Fitting a nanobody to a bacterial cyclodiphosphate synthase

A phenylalanine, set in a loop between a histidine and a proline, stands out among the many charged residues of this site. It belongs to the target, bacterial 2-C-methyl-D-erythritol 2,4-cyclodiphosphate synthase.

Target sequence: MAHSDGDVLLHALCDAMLGAAKMGDIGRHFPDTSSDYKNIDSKILLAQTNELIAAKNYRVGNLDVTVAAQQPKLKPFIPEMEETIARILGIDVDAVSIKATTTEQLGFEGREEGISVHAVVLLETLS

Starting nanobody (VHH, 121 residues): QVQLQESGGGLVQAGGSLRLSCAASRSISSINSMNWYRQPPGMQRELVATILSSGVPAYADSVKGRFTISRDRARNTVYLQMNSLKPEDTGVYYCNALLLDLEEDVTLHYWGQGTQVTVSS

In silico complex, binder last:
């Protein structure tokens, strides 16, 4: 699995979680990680983000992630990624949906590191 | 305001162990996460371990299986047990507290002064 591709996905998910909670983006809450996120385990960042939204009385209800990359390297790893995310967020794996698509045209659009990630998160009030 | 005081650093041979402590000036149950960072010589600070307010720990891949983060809520103290130490683990270790300020809707990071860990080969 491409480590940097998984990091981009997890960071996009964190941004979506914070955005859905009206808490801004990763950089507002993790300034060191926004400048050095290549050196941090993104699973740790996800766990910390989940703790932050829980402090605002939210949990993740479900999520949908679309990954567009020039090569379909991620498809074999999707089930493991879904299980990992579900475990970290404390939700049913059926609530985590990741899909990867190969776009041979992304090399000219939307690419910064050869990958484009869009994450949508539904939050639920804890009580 | 959270004040953090690290202790337990020192010089140790490769393969050895150290236990770092971080005492917090307020209840660690009210802090969103307690973290250990390290800064190797000439490098940027990196996250090593976190323990969430729920008590769930998480680790950087480079230390997984060798380091254990734990807490003692009665003493408001977080520990980092470091086993099987390598020269690459040399650096200044910082305790960090992450606290969401709900009134101002911002996240605050509080840092200790750091404790030096030197692992000789």
């Amino acid at each position: 699995m491409a480590h940097s591709d998984g990091d981009v996905l997890l960071h996009a998910l964190c941004d979506a979680m914070l955005g859905a909670a009206k808490m801004g983006d990763i950089g507002r809450h993790f300034p060191d990680t926004s400048s050095d996120y290549k050196n941090i385990d993104s699973k740790i960042l996800l766990a910390q983000t989940n703790e932050l939204i829980a402090a605002k009385n939210y949990r993740v209800g479900n999520l949908d992630v679309t990954v567009a990359a020039q090569q379909p390297k991620l498809k074999p790893f999707i089930p493991e990624m879904e299980e990992t995310i579900a475990r970290i967020l404390g939700i049913d794996v059926d609530a985590v949906s990741i899909k990867a698509t190969t776009t041979e045209q992304l090399g000219f659009e939307g690419r910064e590191e050869g990958i484009s990630v869009h994450a949508v998160v539904l939050l639920e009030t804890l009580s | 305001q959270v004040q953090l005081q690290e202790s337990g650093g020192g010089l140790v041979q490769a393969g050895g162990s150290l236990r770092l402590s971080c005492a917090a000036s307020r209840s660690i149950s009210s802090i969103n996460s307690m973290n250990w960072y390290r800064q190797p010589p000439g490098m940027q600070r990196e996250l090593v371990a976190t323990i969430l307010s729920s008590g769930v720990p998480a680790y950087a891949d480079s230390v997984k299986g060798r380091f254990t983060i734990s807490r003692d809520r009665a003493r408001n103290t977080v520990y980092l047990q470091m086993n099987s130490l390598k020269p690459e683990d040399t650096g200044v270790y910082y305790c960090n507290a992450l606290l969401l300020d709900l009134e101002e809707d911002v996240t605050l990071h509080y840092w200790g002064q750091g404790t030096q860990v030197t692992v000789s080969s």

Every structure and binding effect here is a computed prediction, with no experiment behind it. Residues are numbered sequentially along each chain, not by an antibody scheme. Each design is made from the best so far, called the working design.

Design 1 makes S53K+L102E, in CDR2 and CDR3. The starting nanobody cannot be placed reliably on the target, so neither old residue has assignable contacts. How does the pair compare?

Result: It scores above the start and becomes the working design. K53 grazes target E51, and E102 grazes target A55. Such faint contacts do not explain the gain.

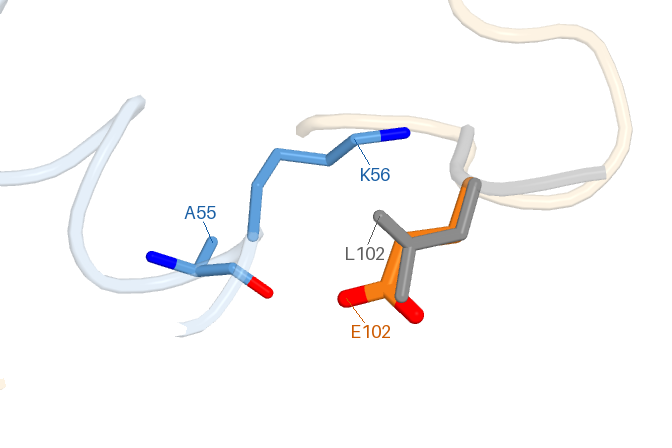
L102E is shown with target A55 and K56, the old side chain in gray, the new one in orange and the target residues in blue. Dashes in these pictures mark polar contacts in a single prediction; the discussion ignores those that don't recur across predictions.

Design 2 makes N32S in CDR1, where the asparagine lightly touches target E51 and A55. What does a shorter polar side chain do?

Result: It scores below the working design, and its placement becomes uncertain. Serine may be too short to reach the target helix.

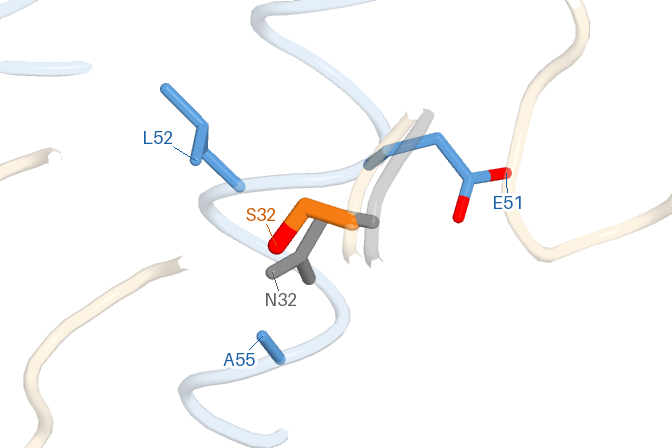
N32S is shown with target E51, L52 and A55.

Design 3 makes N35H, replacing a CDR1 asparagine that hydrogen bonds to target Q48. How does histidine fare?

Result: A much weaker binder is expected, with no dependable binding position. Histidine can also form hydrogen bonds, but its ring probably cannot reproduce the geometry of the smaller amide.

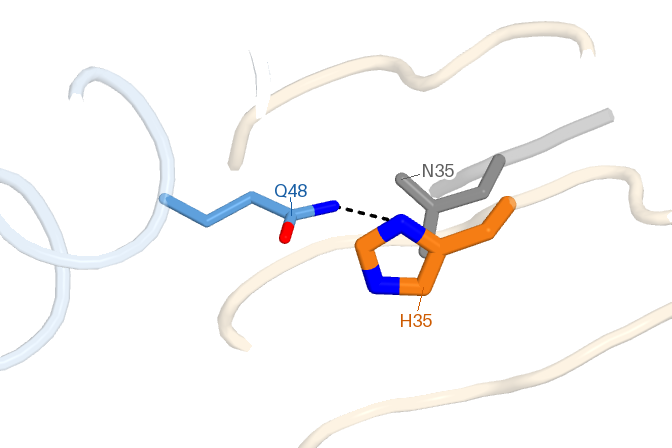
N35H is shown with target Q48.

Design 4 makes L98E in CDR3, where the leucine rests against target F30 and L52. What follows from a charge here?

Result: The design scores far below the working design and has no reliable fit. Burying a carboxylate against nonpolar side chains likely strips it of water without supplying a partner.

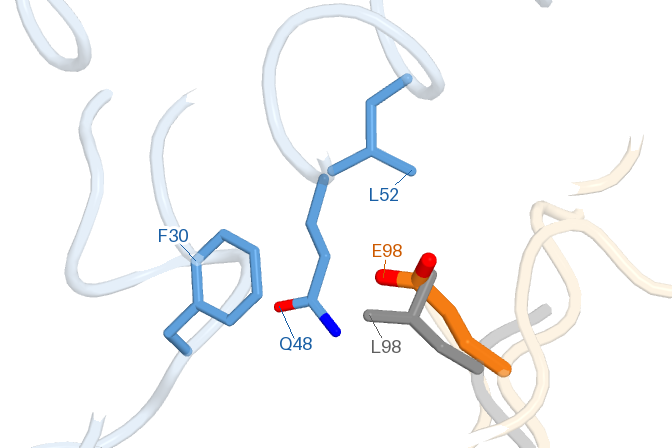
L98E is overlaid on the earlier design's pose, with target F30, Q48 and L52.

Design 5 makes N32H, at the asparagine that brushes target E51 and A55. How does a ring compare?

Result: It is expected to be a weaker binder, and its position is unresolved. Since both serine and histidine fall short, shape or chemistry may matter more than size alone.

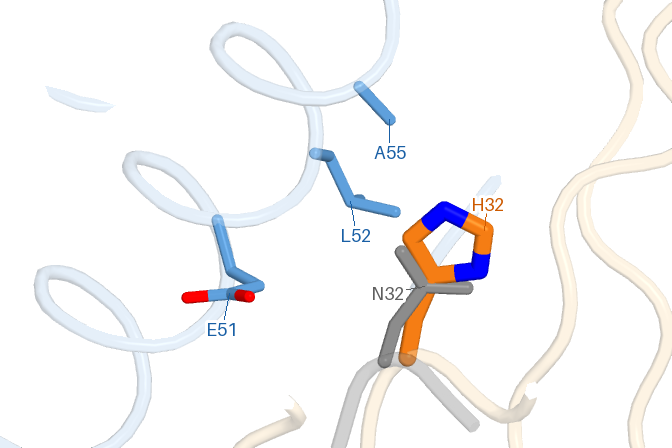
N32H appears beside target E51, L52 and A55.

Design 6 makes S33T+D105T. In CDR1, S33 just reaches target Q48. In CDR3, D105 has a backbone hydrogen bond to target R28 and a salt bridge with target K56. What do two threonines do?

Result: They score below the working design, leaving no trustworthy contacts. Removing a negative charge near basic target residues is a plausible cause, though S33T may contribute.

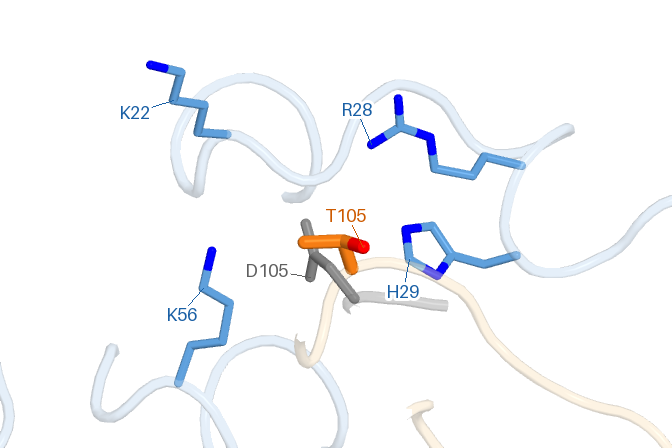
D105T is shown with target K22, R28, H29 and K56.

Design 7 makes L52F+K53R in CDR2. Binder L52 lies against target A47 and Q48, while K53 skims target E51. What happens when both grow but keep their character?

Result: The prediction is a weaker binder with no settled placement. Phenylalanine may fit the helix less well than leucine, but the two effects cannot be separated.

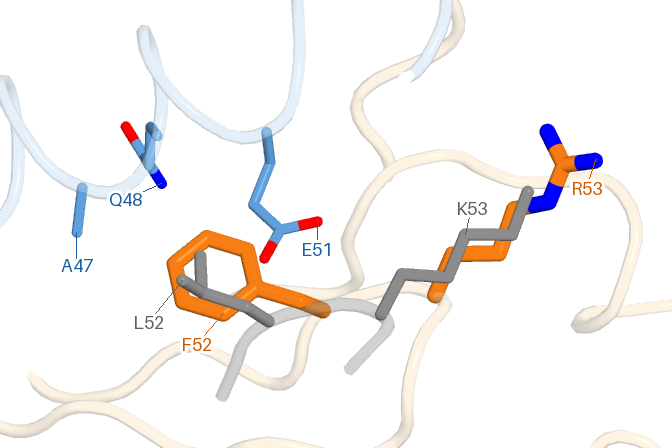
L52F+K53R is shown with target A47, Q48 and E51.

Design 8 makes V106Y, at a CDR3 valine with no consistent target contact. Does the mutation matter?

Result: It scores above the working design and is carried forward. Y106 lightly touches target R28 and H29, and binder T107 now rests on target L52. The tyrosine may help partly by changing how the loop sits.

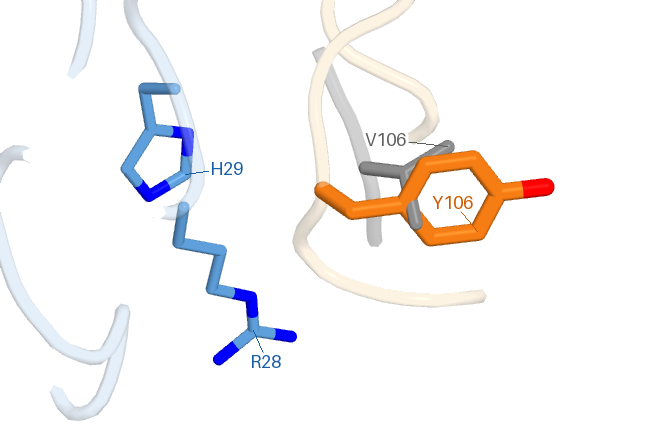
V106Y appears beside target R28 and H29.

Design 9 makes L100F+D105L in CDR3. L100 packs against target M23 and K56, and D105 still has its backbone bond to target R28 and salt bridge with target K56. How does a more hydrophobic loop fare?

Result: It scores far below the working design and cannot be placed with confidence. The ring may crowd its neighbors, and leucine cannot form a salt bridge. Either could be responsible.

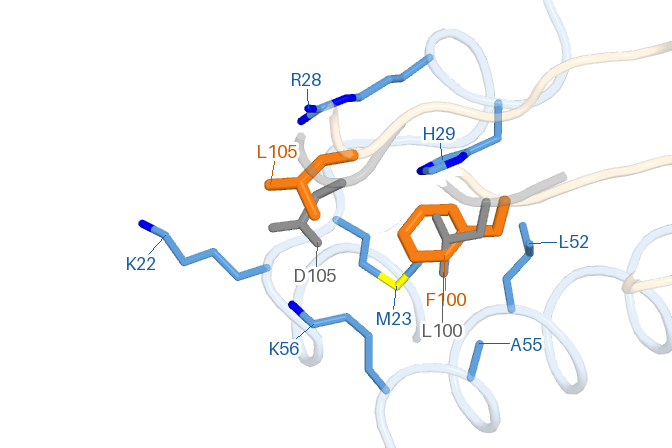
L100F+D105L is shown with target residues including M23, R28, L52 and K56.

Design 10 makes L52R alone, at the binder leucine lying on target A47 and Q48. What does arginine do there?

Result: This is expected to be a much weaker binder, with no clear docking position. Although acidic target E51 is nearby, the spot seems to prefer compact nonpolar packing to a long, charged side chain.

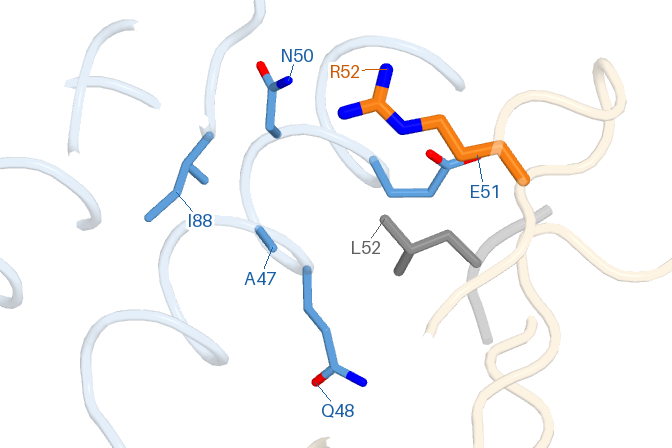
L52R is shown with target residues including A47, Q48 and E51.

Design 11 makes A58M+L98M. In CDR2, A58 only grazes target I44, while L98 sits against target F30. How do two methionines compare?

Result: The pair scores above the working design and replaces it. M58 packs against target K43, I44 and A47, and M98 keeps the contact with target F30. Binder K53 and S54 gain hydrogen bonds to target E51, while T107 leaves target L52. The longer reach of M58 is a plausible explanation, but neither mutation is tested alone.

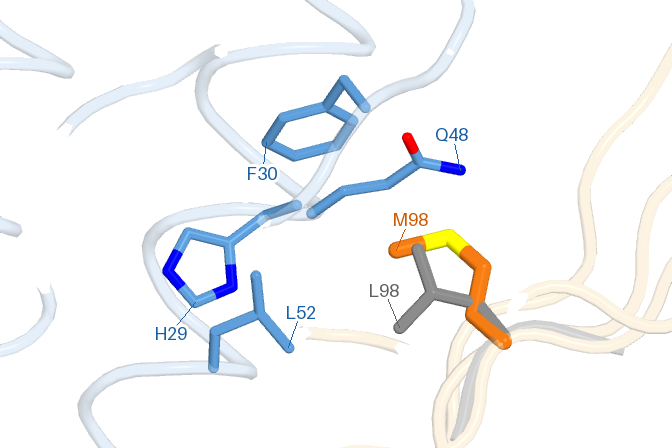
L98M is shown with target H29, F30, Q48 and L52.

Design 12 makes L52F+Y106E. Binder L52 now contacts target A47, Q48 and E51, and Y106 leans on target R28. What comes of adding one ring and trading another for an acid?

Result: A weaker binder is expected. Both new side chains keep the same packing partners, but binder K53 and S54 lose their hydrogen bonds to target E51. Phenylalanine may push CDR2 out of place, consistent with design 7, although Y106E could share the blame.

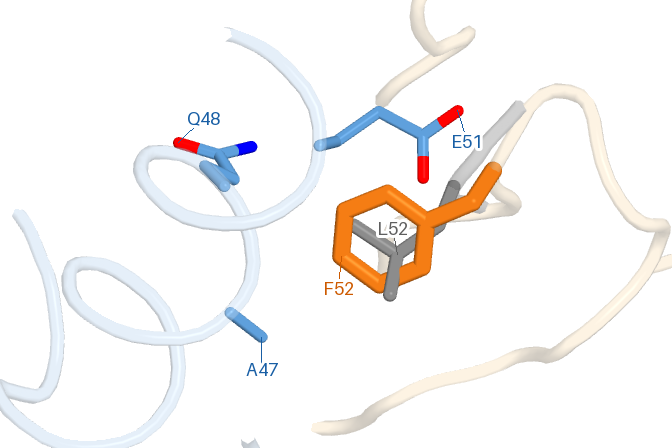
L52F appears beside target A47, Q48 and E51.

Design 13 makes H109Y in CDR3. The histidine hydrogen bonds to the backbone of target H29 and rests on target P31. How does a larger ring fare?

Result: It scores below the working design. Tyrosine keeps both contacts and adds packing against target H29, yet backbone hydrogen bonds disappear from binder K53 and S54 to target E51, and from T107 to target R28. The extra bulk may shift the whole nanobody.

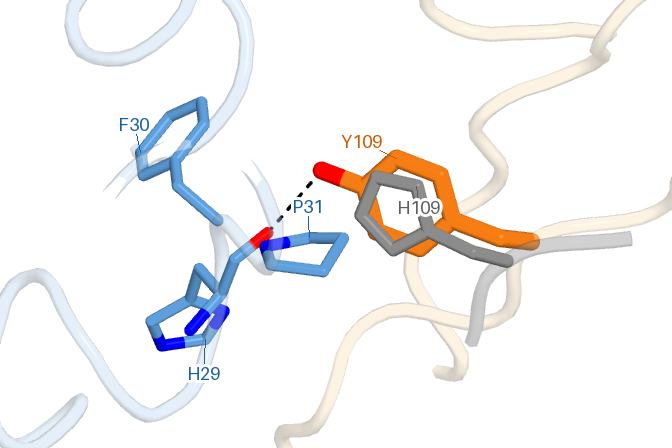
H109Y is shown with target H29, F30 and P31.

Design 14 makes L52D+L100D. Binder L52 covers target A47, Q48 and E51, and L100 now touches target M23 and L52. What do two aspartates do?

Result: The design scores far below the working design, and no reliable complex emerges. Short, charged side chains probably leave both patches poorly packed, and binder D52 may also repel target E51.

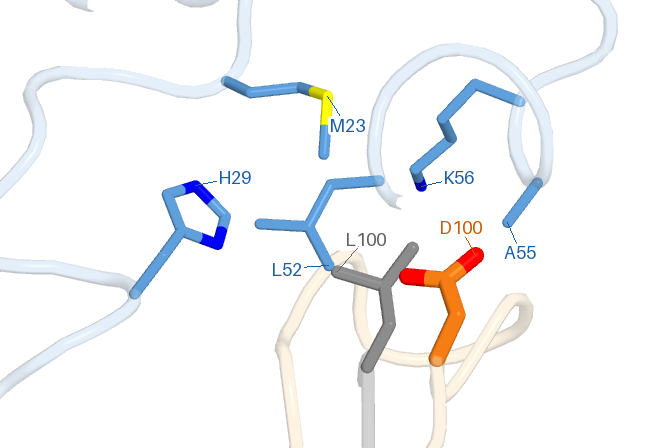
L100D is shown with target residues including M23, L52 and K56.

Design 15 makes K53S, restoring the starting serine where the lysine's backbone hydrogen bonds to target E51. How does the reversal compare?

Result: It scores about the same, so the working design keeps K53. Serine retains the backbone bond and adds another hydrogen bond to target E51, while binder R45 and L47 gain backbone bonds to target N39. The lysine's charge appears dispensable at this stage, and extra bonds need not improve a design.

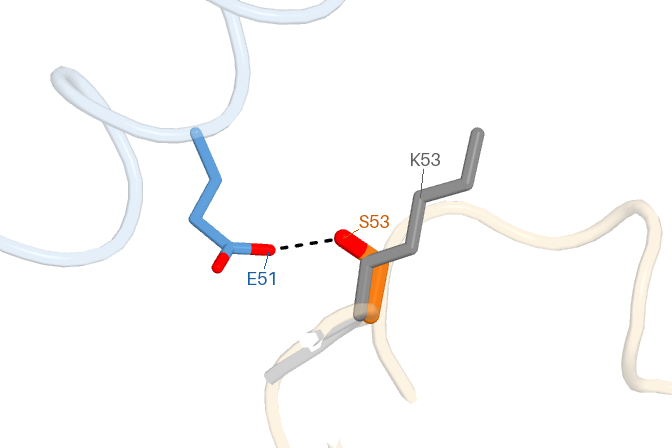
K53S is shown with target E51.

Design 16 makes M58W+T107M. M58 lies across target K43, I44 and A47. In CDR3, T107 pairs backbone to backbone with target R28, and both hydrogen bonds to and packs against target H29. What does more bulk do?

Result: A much weaker binder is expected, and its placement is uncertain. Tryptophan may be too broad for the surface, while methionine lacks the hydroxyl that can bond to target H29. Their separate effects are unknown.

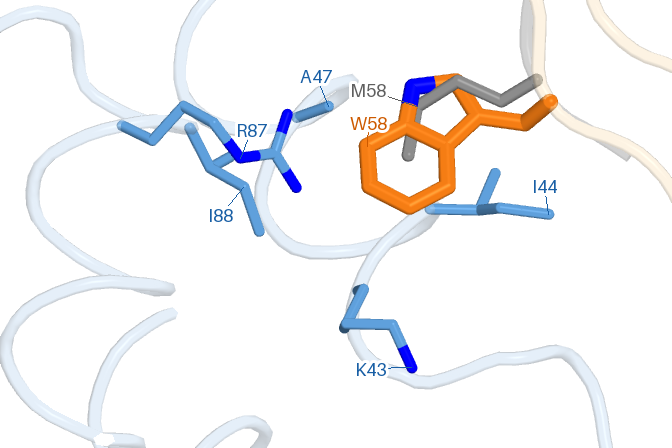
M58W is shown with target residues including K43, I44 and A47.

Design 17 makes N32I+T107S. Binder N32 now rests on target L52, and T107 holds target R28 and H29 as before. How does this pair fare?

Result: It scores above the working design and is kept. I32 packs against target E51 and L52, and S107 preserves the threonine's contacts. Binder S33 gains a hydrogen bond to target Q48 and M98 reaches target H29, while K53 loses its backbone bond to target E51. Isoleucine may suit the target leucine better than the polar residues tried here, though T107S may also help.

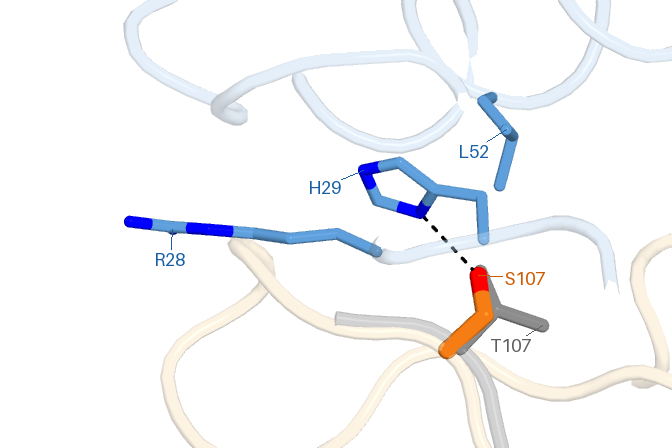
T107S is shown with target R28, H29 and L52.

Design 17 is the best overall. It carries N32I+S53K+A58M+L98M+L102E+V106Y+T107S, scores far above the start and has a confidently predicted interface.

Final sequence: QVQLQESGGGLVQAGGSLRLSCAASRSISSIISMNWYRQPPGMQRELVATILKSGVPMYADSVKGRFTISRDRARNTVYLQMNSLKPEDTGVYYCNAMLLDEEEDYSLHYWGQGTQVTVSS

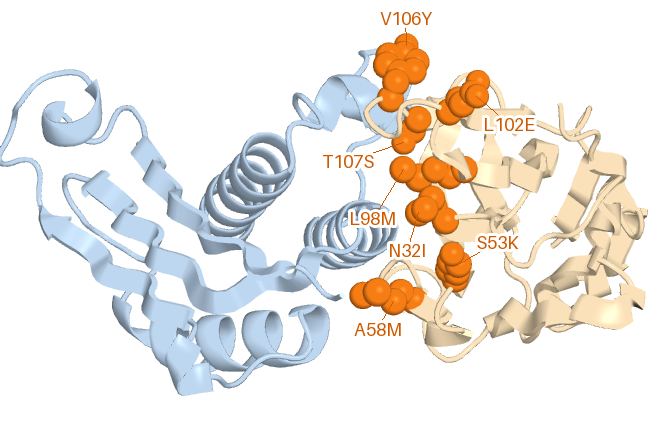
The final complex is shown with the target in pale blue, the binder in pale orange and the side chains that differ from the start as orange spheres.

Against this target, the predictions favor medium-sized nonpolar side chains at the center of the interface. Binder I32, M98 and L100 gather around target L52, with M98 also meeting target F30 and L100 meeting target M23. Binder L52 and M58 cover the helix from target K43 to E51.

Around them, the favored design has compact polar groups. Binder S33, N35 and T50 hydrogen bond to target Q48, S54 to target E51, and S107 and H109 to target H29. Target R28 takes a salt bridge from acidic D105, packing from Y106 and a backbone bond from S107. The framework also contributes, though no mutation tests it: binder Y37, Q44, R45, E46, L47 and W111 meet the stretch from target D32 to I44.

The predictions argue against charges at binder positions 52 and 98, serine or histidine at 32, histidine at 35 and tyrosine at 109. From paired mutations only, they also discourage aromatic rings at 52, 58 and 100, an acid at 100, and losing the acid at 105 or the hydroxyl at 107. They favor filling the nonpolar patches with aliphatic side chains while leaving room for the surrounding hydrogen bonds.